The site on this 4'-phosphopantetheinyl transferase domain-containing protein from Eubacteriales posed a problem of mixed chemistry. Its helices presented leucines and aromatic rings beside arginines, with polar loops nearby, so a partner had to cover greasy surface while accommodating charge. All structures were models, and calculation rather than experiment decided whether each change strengthened, weakened or maintained binding.

The target sequence was: MTGIDVADVNRIERLLKYNPTFLDSLFCAEEKEYLALRGNNPETIAEFLSLKEAALKALDAREKSDGYSLVEVRVLPNGRHGLVLKGEFRDKKVSASIFHTENNAVAVAETAEN

The starting design, a 74-residue minibinder, was: MTAEEIKELAEKKAKSIAGPLGRPSFIALMVYDDIVVAAESGASEEELKELVKKKYERYPNNPIIKEFYEEVMQ

Co-folded model of the target and the binder:
């Protein structure tokens, strides 16, 4: 199954201006620690969000209210993004790729299941 | 409510969202942002009300959006 997500960096920047606590709705403590280390940069937030959303779509889980806690993003020592799957998905395998334009982060995620 | 009042309500609600309510609160924040952007782009009162109605219809089980819809439409 394939999931695709596009996260608008300008929207993230606006959301941060409204209320930066939305990060608590999206991210676990470890993710928030990394994002804070990067200055809560809207581009990095958009990358994390698009990865999580694409993975949830690939898992057919976009309607789960707790879905953001079931897919966590890690930045590996080589700078690549990895996904940690939790709970009911802990035994699933999801691969993801991310790229971005000036205004968007784009993630594509794929499960081993077709 | 006038277009400016709808915009101000959306801004107030976006700024007041608190706590980790998960996906429903994030969706609501995005809805509020859509309203603000539309209003700043010149949407009329009626266009904004239609947009709020469409958001509620898209997310009918989201109580945060339901409350927003009810306040706008009274």
């Amino acid at each position: 199954m394939t999931g695709i997500d596009v996260a608008d960096v300008n929207r993230i920047e606006r959301l941060l201006k409204y209320n930066p606590t939305f990060l608590d709705s999206l991210f676990c403590a470890e993710e928030k620690e990394y994002l804070a280390l990067r200055g809560n940069n809207p581009e990095t937030i958009a990358e994390f969000l698009s990865l999580k959303e694409a993975a949830l779509k690939a898992l057919d889980a976009r309607e789960k209210s707790d879905g953001y806690s079931l897919v966590e993003v890690r930045v590996l020592p080589n700078g690549r993004h990895g996904l940690v799957l939790k709970g009911e998905f802990r035994d699933k395998k999801v691969s993801a790729s991310i790229f971005h334009t000036e205004n968007n982060a784009v993630a594509v995620a794929e499960t081993a299941e077709n | 409510m006038t277009a400016e009042e709808i915009k101000e309500l959306a801004e107030k609600k976006a700024k007041s969202i608190a706590g980790p309510l998960g996906r429903p609160s994030f969706i609501a924040l995005m809805v509020y942002d859509d309203i603000v952007v539309a209003a700043e782009s010149g949407a009329s009162e009626e266009e904004l009300k239609e947009l709020v109605k469409k958001k509620y219809e898209r997310y009918p089980n989201n109580p945060i959006i339901k409350e927003f819809y009810e306040e706008v439409m009274q």

Every mutation was made in the binder, on the working design, meaning the best one found up to that point.

The first trial combined Ala14 to Glu, in the first helix, with Gly22 to Tyr, in the following loop, and predicted binding was reduced. Glu14 kept alanine's contacts with target Tyr18 and Asn19, while Tyr22 gained contacts with target Ser25 and Ser65. However, binder Lys15 and Ser25 lost their hold on the target. Neither mutation could be blamed individually.

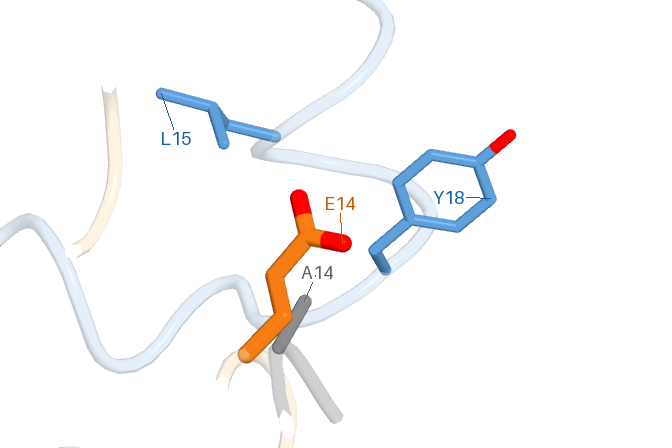
Ala14 to Glu near target Leu15 and Tyr18, with the old side chain gray, the new one orange and target residues blue. These views use one predicted model apiece and draw its polar contacts as dashes; the text counts only contacts that most of the models share.

Asp33 to Val, in the second helix, gave a far poorer predicted binder. The aspartate had formed salt bridges with target Arg11 and Arg14, hydrogen-bonded to Tyr18 and rested against Leu15. Valine retained only the leucine contact, suggesting that the carboxylate mattered more here than nonpolar packing.

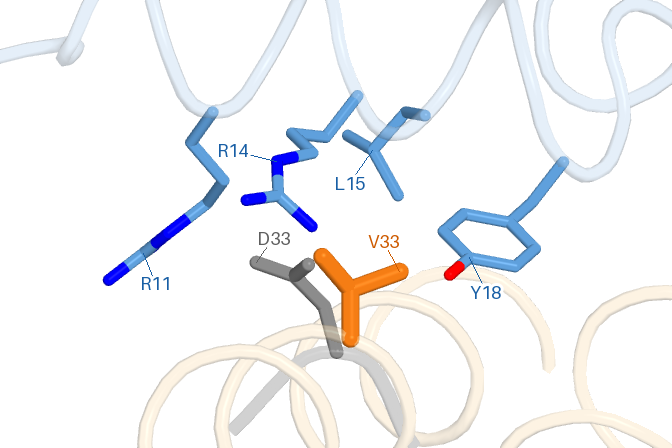
Asp33 to Val beside target Arg11, Arg14, Leu15 and Tyr18.

Asp33 to Ala was also strongly disfavored by the calculation, which found no reliable binding arrangement. Since a smaller side chain did not help, the missing charge and hydrogen bond seemed a likelier explanation than valine's branched shape.

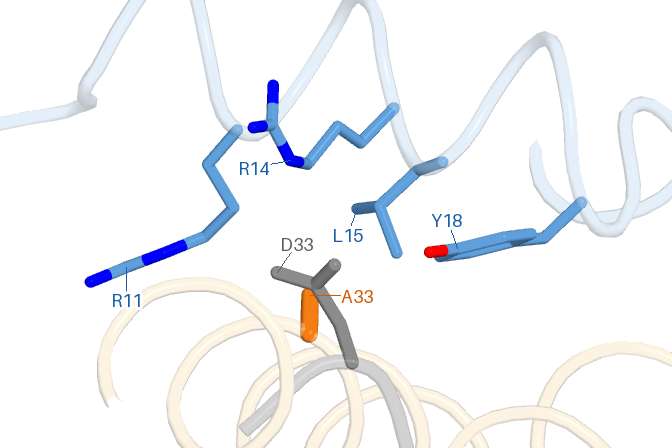
Ala in place of Asp33, with target Arg11, Arg14, Leu15 and Tyr18.

Ser25 to Glu together with Val37 to Arg, both in the second helix, was predicted to diminish binding. The serine's hydrogen bond to the target's own Ser25 vanished, and glutamate found no lasting partner. Arg37 still lay against target Arg14, as valine had, but brought positive charges together. Either effect could have contributed.

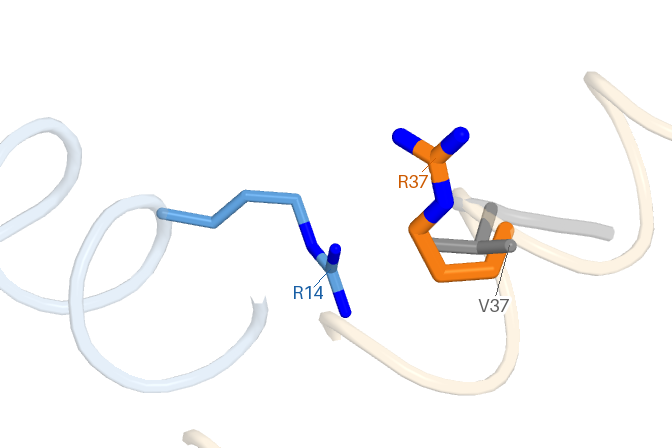
Val37 to Arg next to target Arg14.

With Leu21 to Ala in the loop and Arg23 to Lys in the second helix, predicted binding improved. Position 21 only grazed target Ser25, before and after. Lysine kept arginine's hydrogen bond to the backbone of target Arg62 and its packing against Ser65 and Tyr68, but gave up, among other contacts, the salt bridge to Glu53. Elsewhere, binder Leu29 reached target Tyr18, while binder Phe26 left target Leu15. These exchanges did not clearly explain the gain. Both mutations entered the working design.

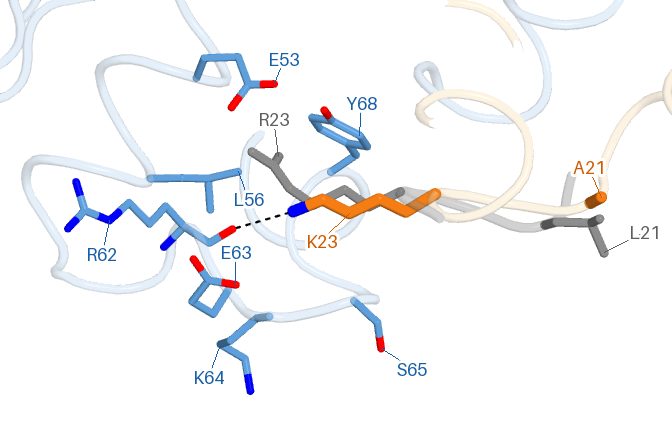
Arg23 to Lys and Leu21 to Ala, with target residues including Glu53, Arg62, Ser65 and Tyr68.

Pro20 to Ser, in the same loop, was predicted to boost binding and was carried forward too. Proline had leaned on target Asp24, whereas serine made no persistent contact. Freeing the backbone from proline's ring may have let the loop settle more comfortably, though the contacts alone could not account for the improvement.

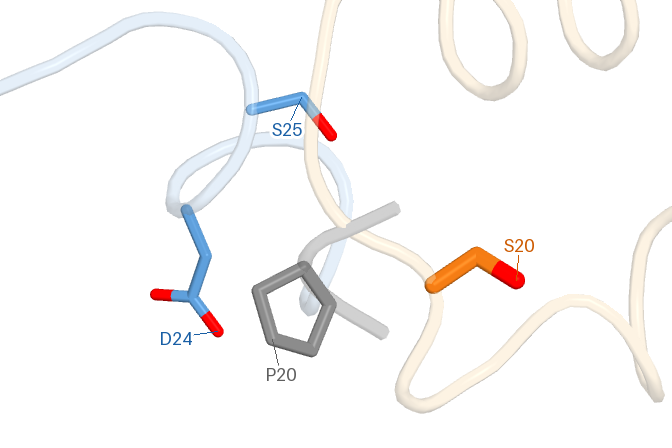
Pro20 to Ser near target Asp24 and Ser25.

Phe26 to Leu, in the second helix, was predicted to bind much worse. The ring had nestled among target Phe22, Leu26, Leu49 and Tyr68. Leucine reached only Leu26 and Tyr68, and the hydrogen bond between binder Ser25 and target Ser25 disappeared. Being hydrophobic was apparently insufficient without the ring's size and flat shape.

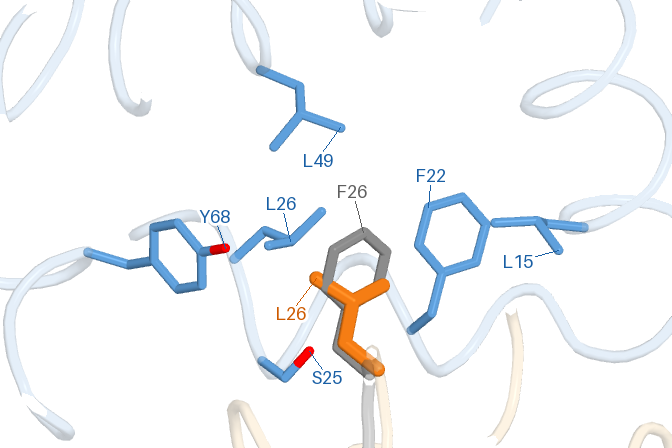
Phe26 to Leu among target Leu15, Phe22, Ser25, Leu26, Leu49 and Tyr68.

The loop mutation Gly22 to His made a poorer predicted binder. Glycine's backbone had hydrogen-bonded to target Ser25, which histidine merely brushed. Binder Ser20 picked up backbone bonds to that residue, but binder Ser25 lost its bond. As with the earlier tyrosine, a bulky side chain may have rearranged a turn better suited to glycine.

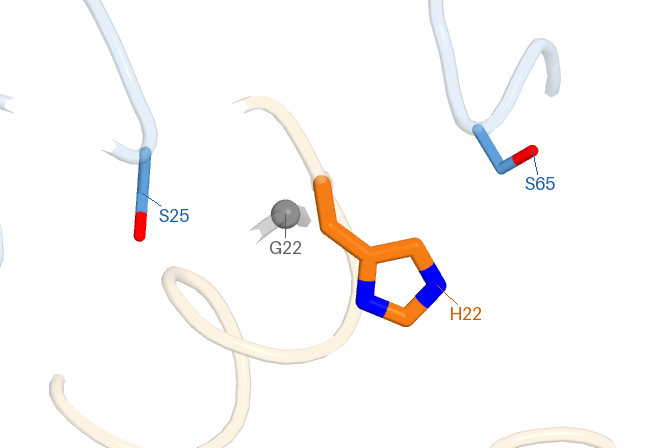
Gly22 to His near target Ser25 and Ser65.

Pairing Gly19 to Ala, in the loop, with Phe26 to Leu reduced predicted binding. Alanine packed against target Thr21, which glycine had scarcely reached, and binder Lys23 formed a salt bridge with target Glu53. The penalty was smaller than for leucine alone, perhaps through these additions, but the contacts with target Phe22 and Leu49 were again missing.

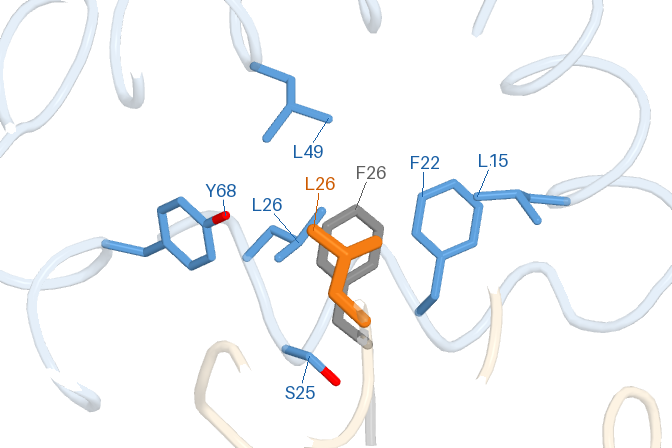
Phe26 to Leu, from the pairing with Gly19 to Ala, facing target Phe22, Leu26, Leu49 and Tyr68.

Met30 to Leu, in the second helix, left predicted binding essentially unchanged, and methionine stayed. Leucine preserved the packing against target Arg11, though not the backbone hydrogen bond. Either sizeable nonpolar side chain seemed able to lie along the arginine's hydrocarbon stem.

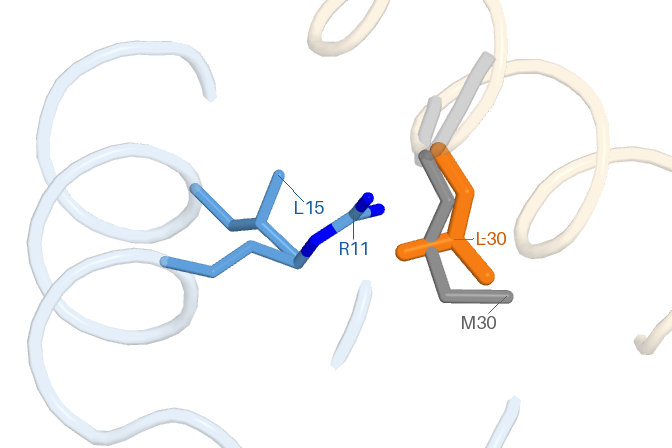
Met30 to Leu beside target Arg11 and Leu15.

Phe26 to Glu sharply reduced predicted binding, and the model no longer placed the binder with confidence. A carboxylate among the target's leucines and aromatic rings would have had to shed water with little compensation, a plausible reason for the loss.

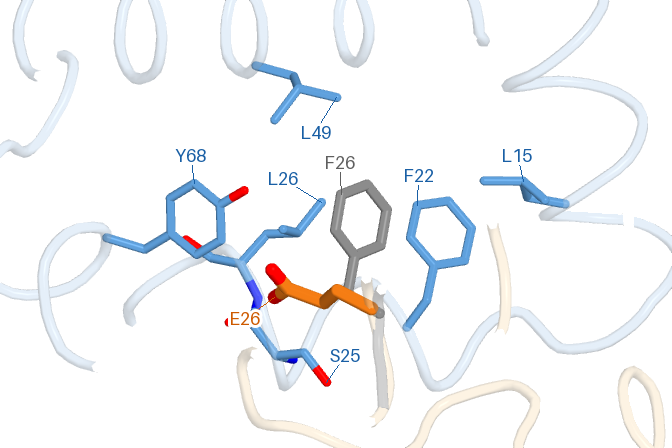
Phe26 to Glu, overlaid on the working design's pose, amid target Phe22, Leu26, Leu49 and Tyr68.

Phe26 to Leu with Val36 to Ile, further along the same helix, was disfavored by the calculation. Isoleucine made fuller contact with target Tyr18 than valine had, and binder Lys23 again paired with target Glu53. These gains may have softened the loss seen with leucine alone, but its contacts with target Phe22 and Leu49 were not restored.

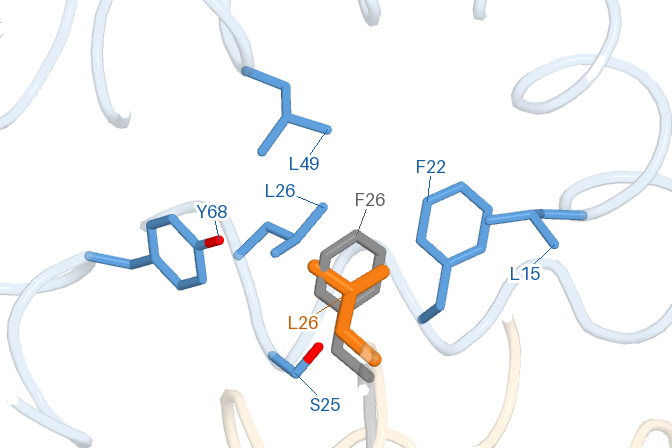
Phe26 to Leu, from the pairing with Val36 to Ile, near target Phe22, Leu26, Leu49 and Tyr68.

Arg58 to Gln, in the third helix, made no appreciable difference to predicted binding and was not adopted. It removed a positive charge close to target Arg62 without establishing a new contact. That repulsion was presumably weak, perhaps screened by water.

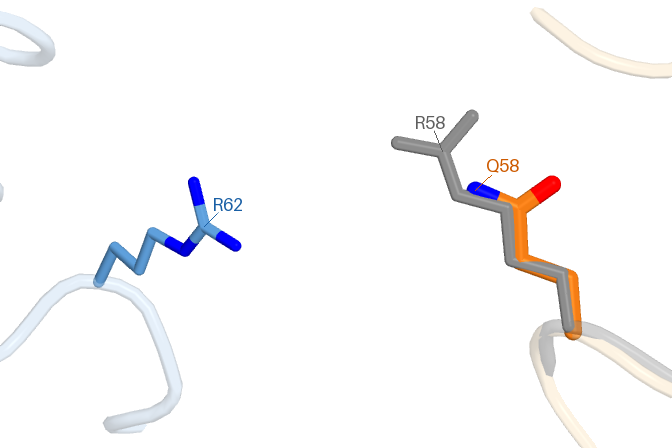
Arg58 to Gln opposite target Arg62.

Ala14 to His in the first helix, combined with Asp34 to Glu in the second, gave a much poorer predicted binder with no dependable pose. Alanine had fitted against target Tyr18, and aspartate had formed a salt bridge with target Arg11. Histidine might have crowded the tyrosine, or the longer acid might have misplaced its charge; the trial could not distinguish these possibilities.

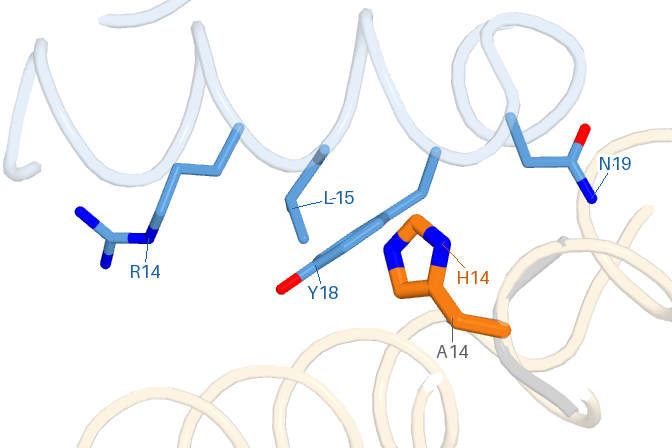
Ala14 to His, overlaid on the working design's pose, with target Arg14, Leu15, Tyr18 and Asn19.

Leu29 to Tyr, in the second helix, was predicted to bind worse. Leucine had sat against target Leu15, Tyr18 and Phe22. Tyrosine left Phe22 and hydrogen-bonded to the backbone of target Arg11 and Leu15. The binder shifted, separating its Ala14 from target Tyr18 and Asn19. The larger ring seemed to buy new bonds at the expense of the overall fit.

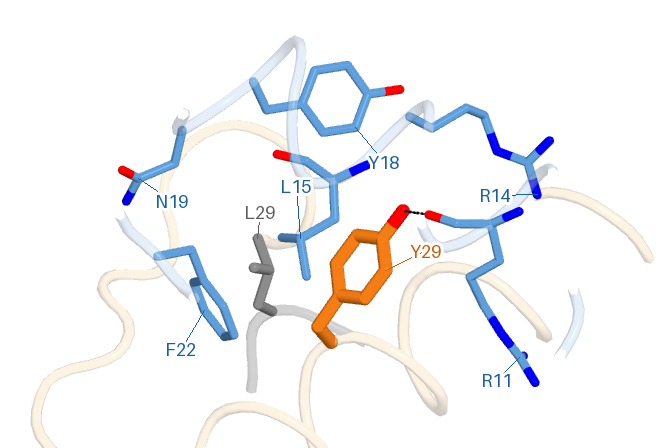
Leu29 to Tyr among target Arg11, Arg14, Leu15, Tyr18, Asn19 and Phe22.

Lys23 to Ala together with Phe26 to His was predicted to diminish binding greatly. Alanine touched target Ser65 and Tyr68 but lacked lysine's hydrogen bond to the Arg62 backbone. Histidine, like leucine, missed target Phe22 and Leu49. A smaller, polar ring probably suited this pocket poorly, although its share of the loss was not isolated.

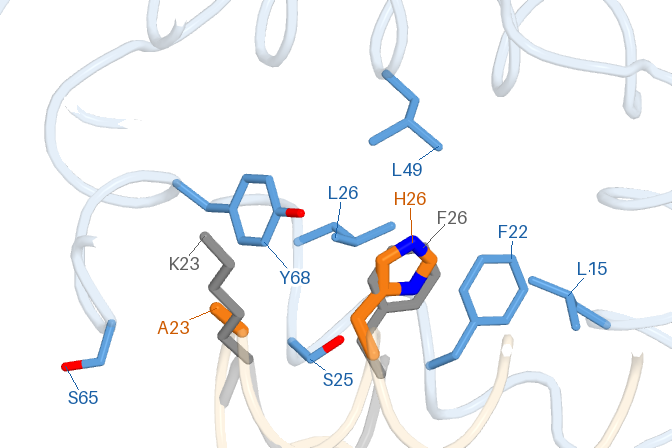
Phe26 to His and Lys23 to Ala, with target residues including Phe22, Leu49, Ser65 and Tyr68.

After Lys15 to Phe and Ile17 to Val, both in the first helix, predicted binding was about the same, and neither was kept. Phenylalanine lay against target Tyr18 as lysine had, and Val17 gained a backbone hydrogen bond to target Asn19. Meanwhile, binder Phe26 and Val37 lost contact with target Leu49 and Arg14, respectively, so gains and losses may have cancelled.

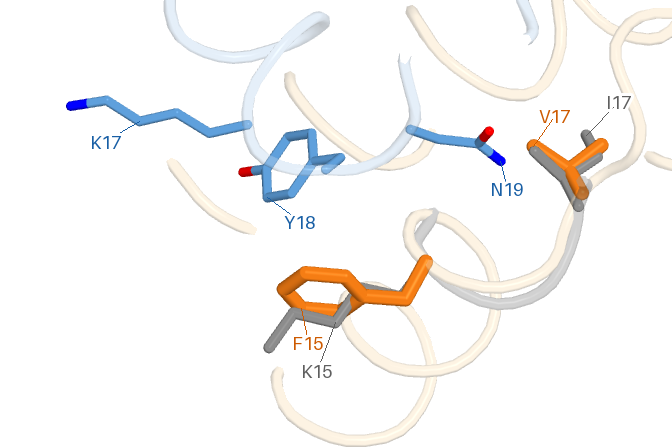
Lys15 to Phe and Ile17 to Val near target Lys17, Tyr18 and Asn19.

Met30 to Ala reduced predicted binding. The backbone hydrogen bond to target Arg11 survived, but the side-chain packing did not. Leucine had done the reverse without penalty, implying that covering the arginine mattered more than the hydrogen bond.

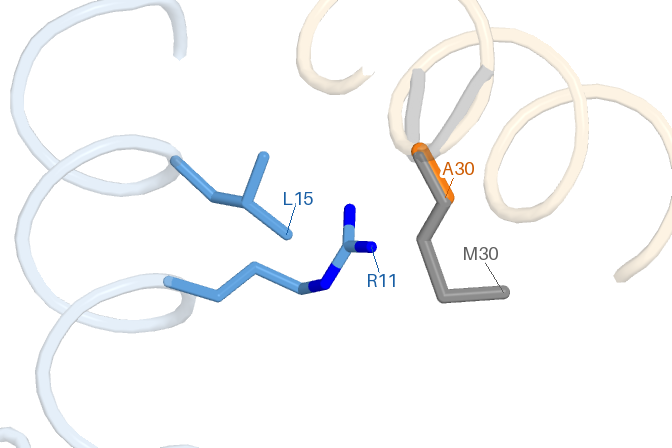
Met30 to Ala beside target Arg11 and Leu15.

Ala18 to Gln, in the loop, left predicted binding effectively unchanged and was not retained. Both side chains only skimmed target Thr21, consistent with a peripheral position. A salt bridge appeared between binder Arg58 and target Glu63, without evident benefit.

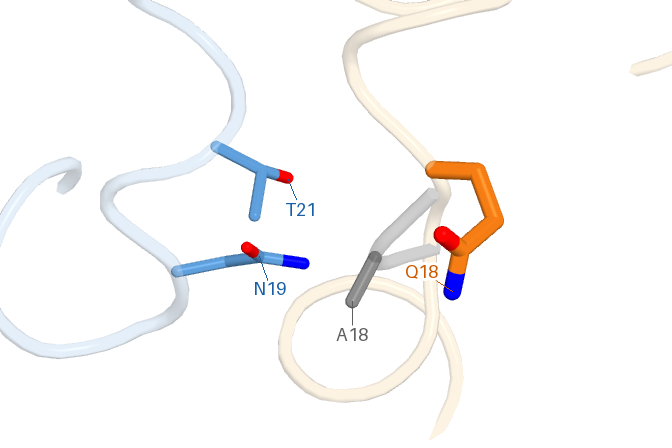
Ala18 to Gln near target Asn19 and Thr21.

The best design overall therefore carried Pro20 to Ser, Leu21 to Ala and Arg23 to Lys. It was a better predicted binder than the start, with a confidently modelled interface.

Its sequence was: MTAEEIKELAEKKAKSIAGSAGKPSFIALMVYDDIVVAAESGASEEELKELVKKKYERYPNNPIIKEFYEEVMQ

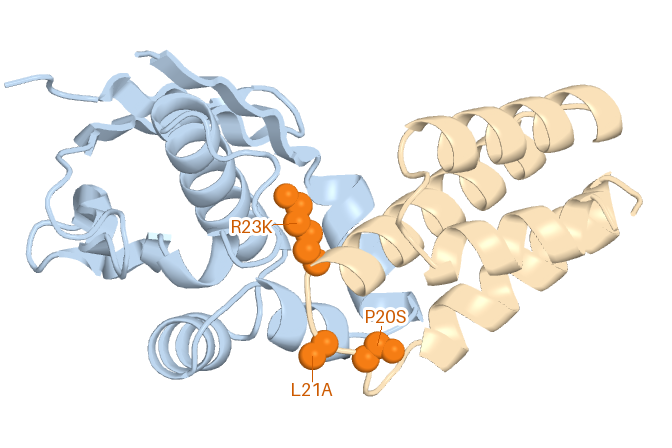
The final complex, with the target pale blue, the binder pale orange and side chains differing from the start as orange spheres.

For this target, the predictions favored an interface carried by the binder's second helix. Phe26 supplied a large nonpolar ring for the pocket of target Phe22, Leu26, Leu49 and Tyr68, and Asp33 supplied a carboxylate for target Arg11, Arg14 and Tyr18. Between them, position 29 preferred leucine to tyrosine, and position 30 needed the nonpolar reach of methionine or leucine. The loop did best with Ser20, Ala21 and Gly22, followed by Lys23. Ala14, Ser25, Asp34 and Val37 looked worth keeping, although they were tested only in pairs. The calculations argued against smaller or polar residues at position 26, losing the acid at 33, bulk at 22 and trimming 30 to alanine, since added contacts elsewhere never fully repaid those changes.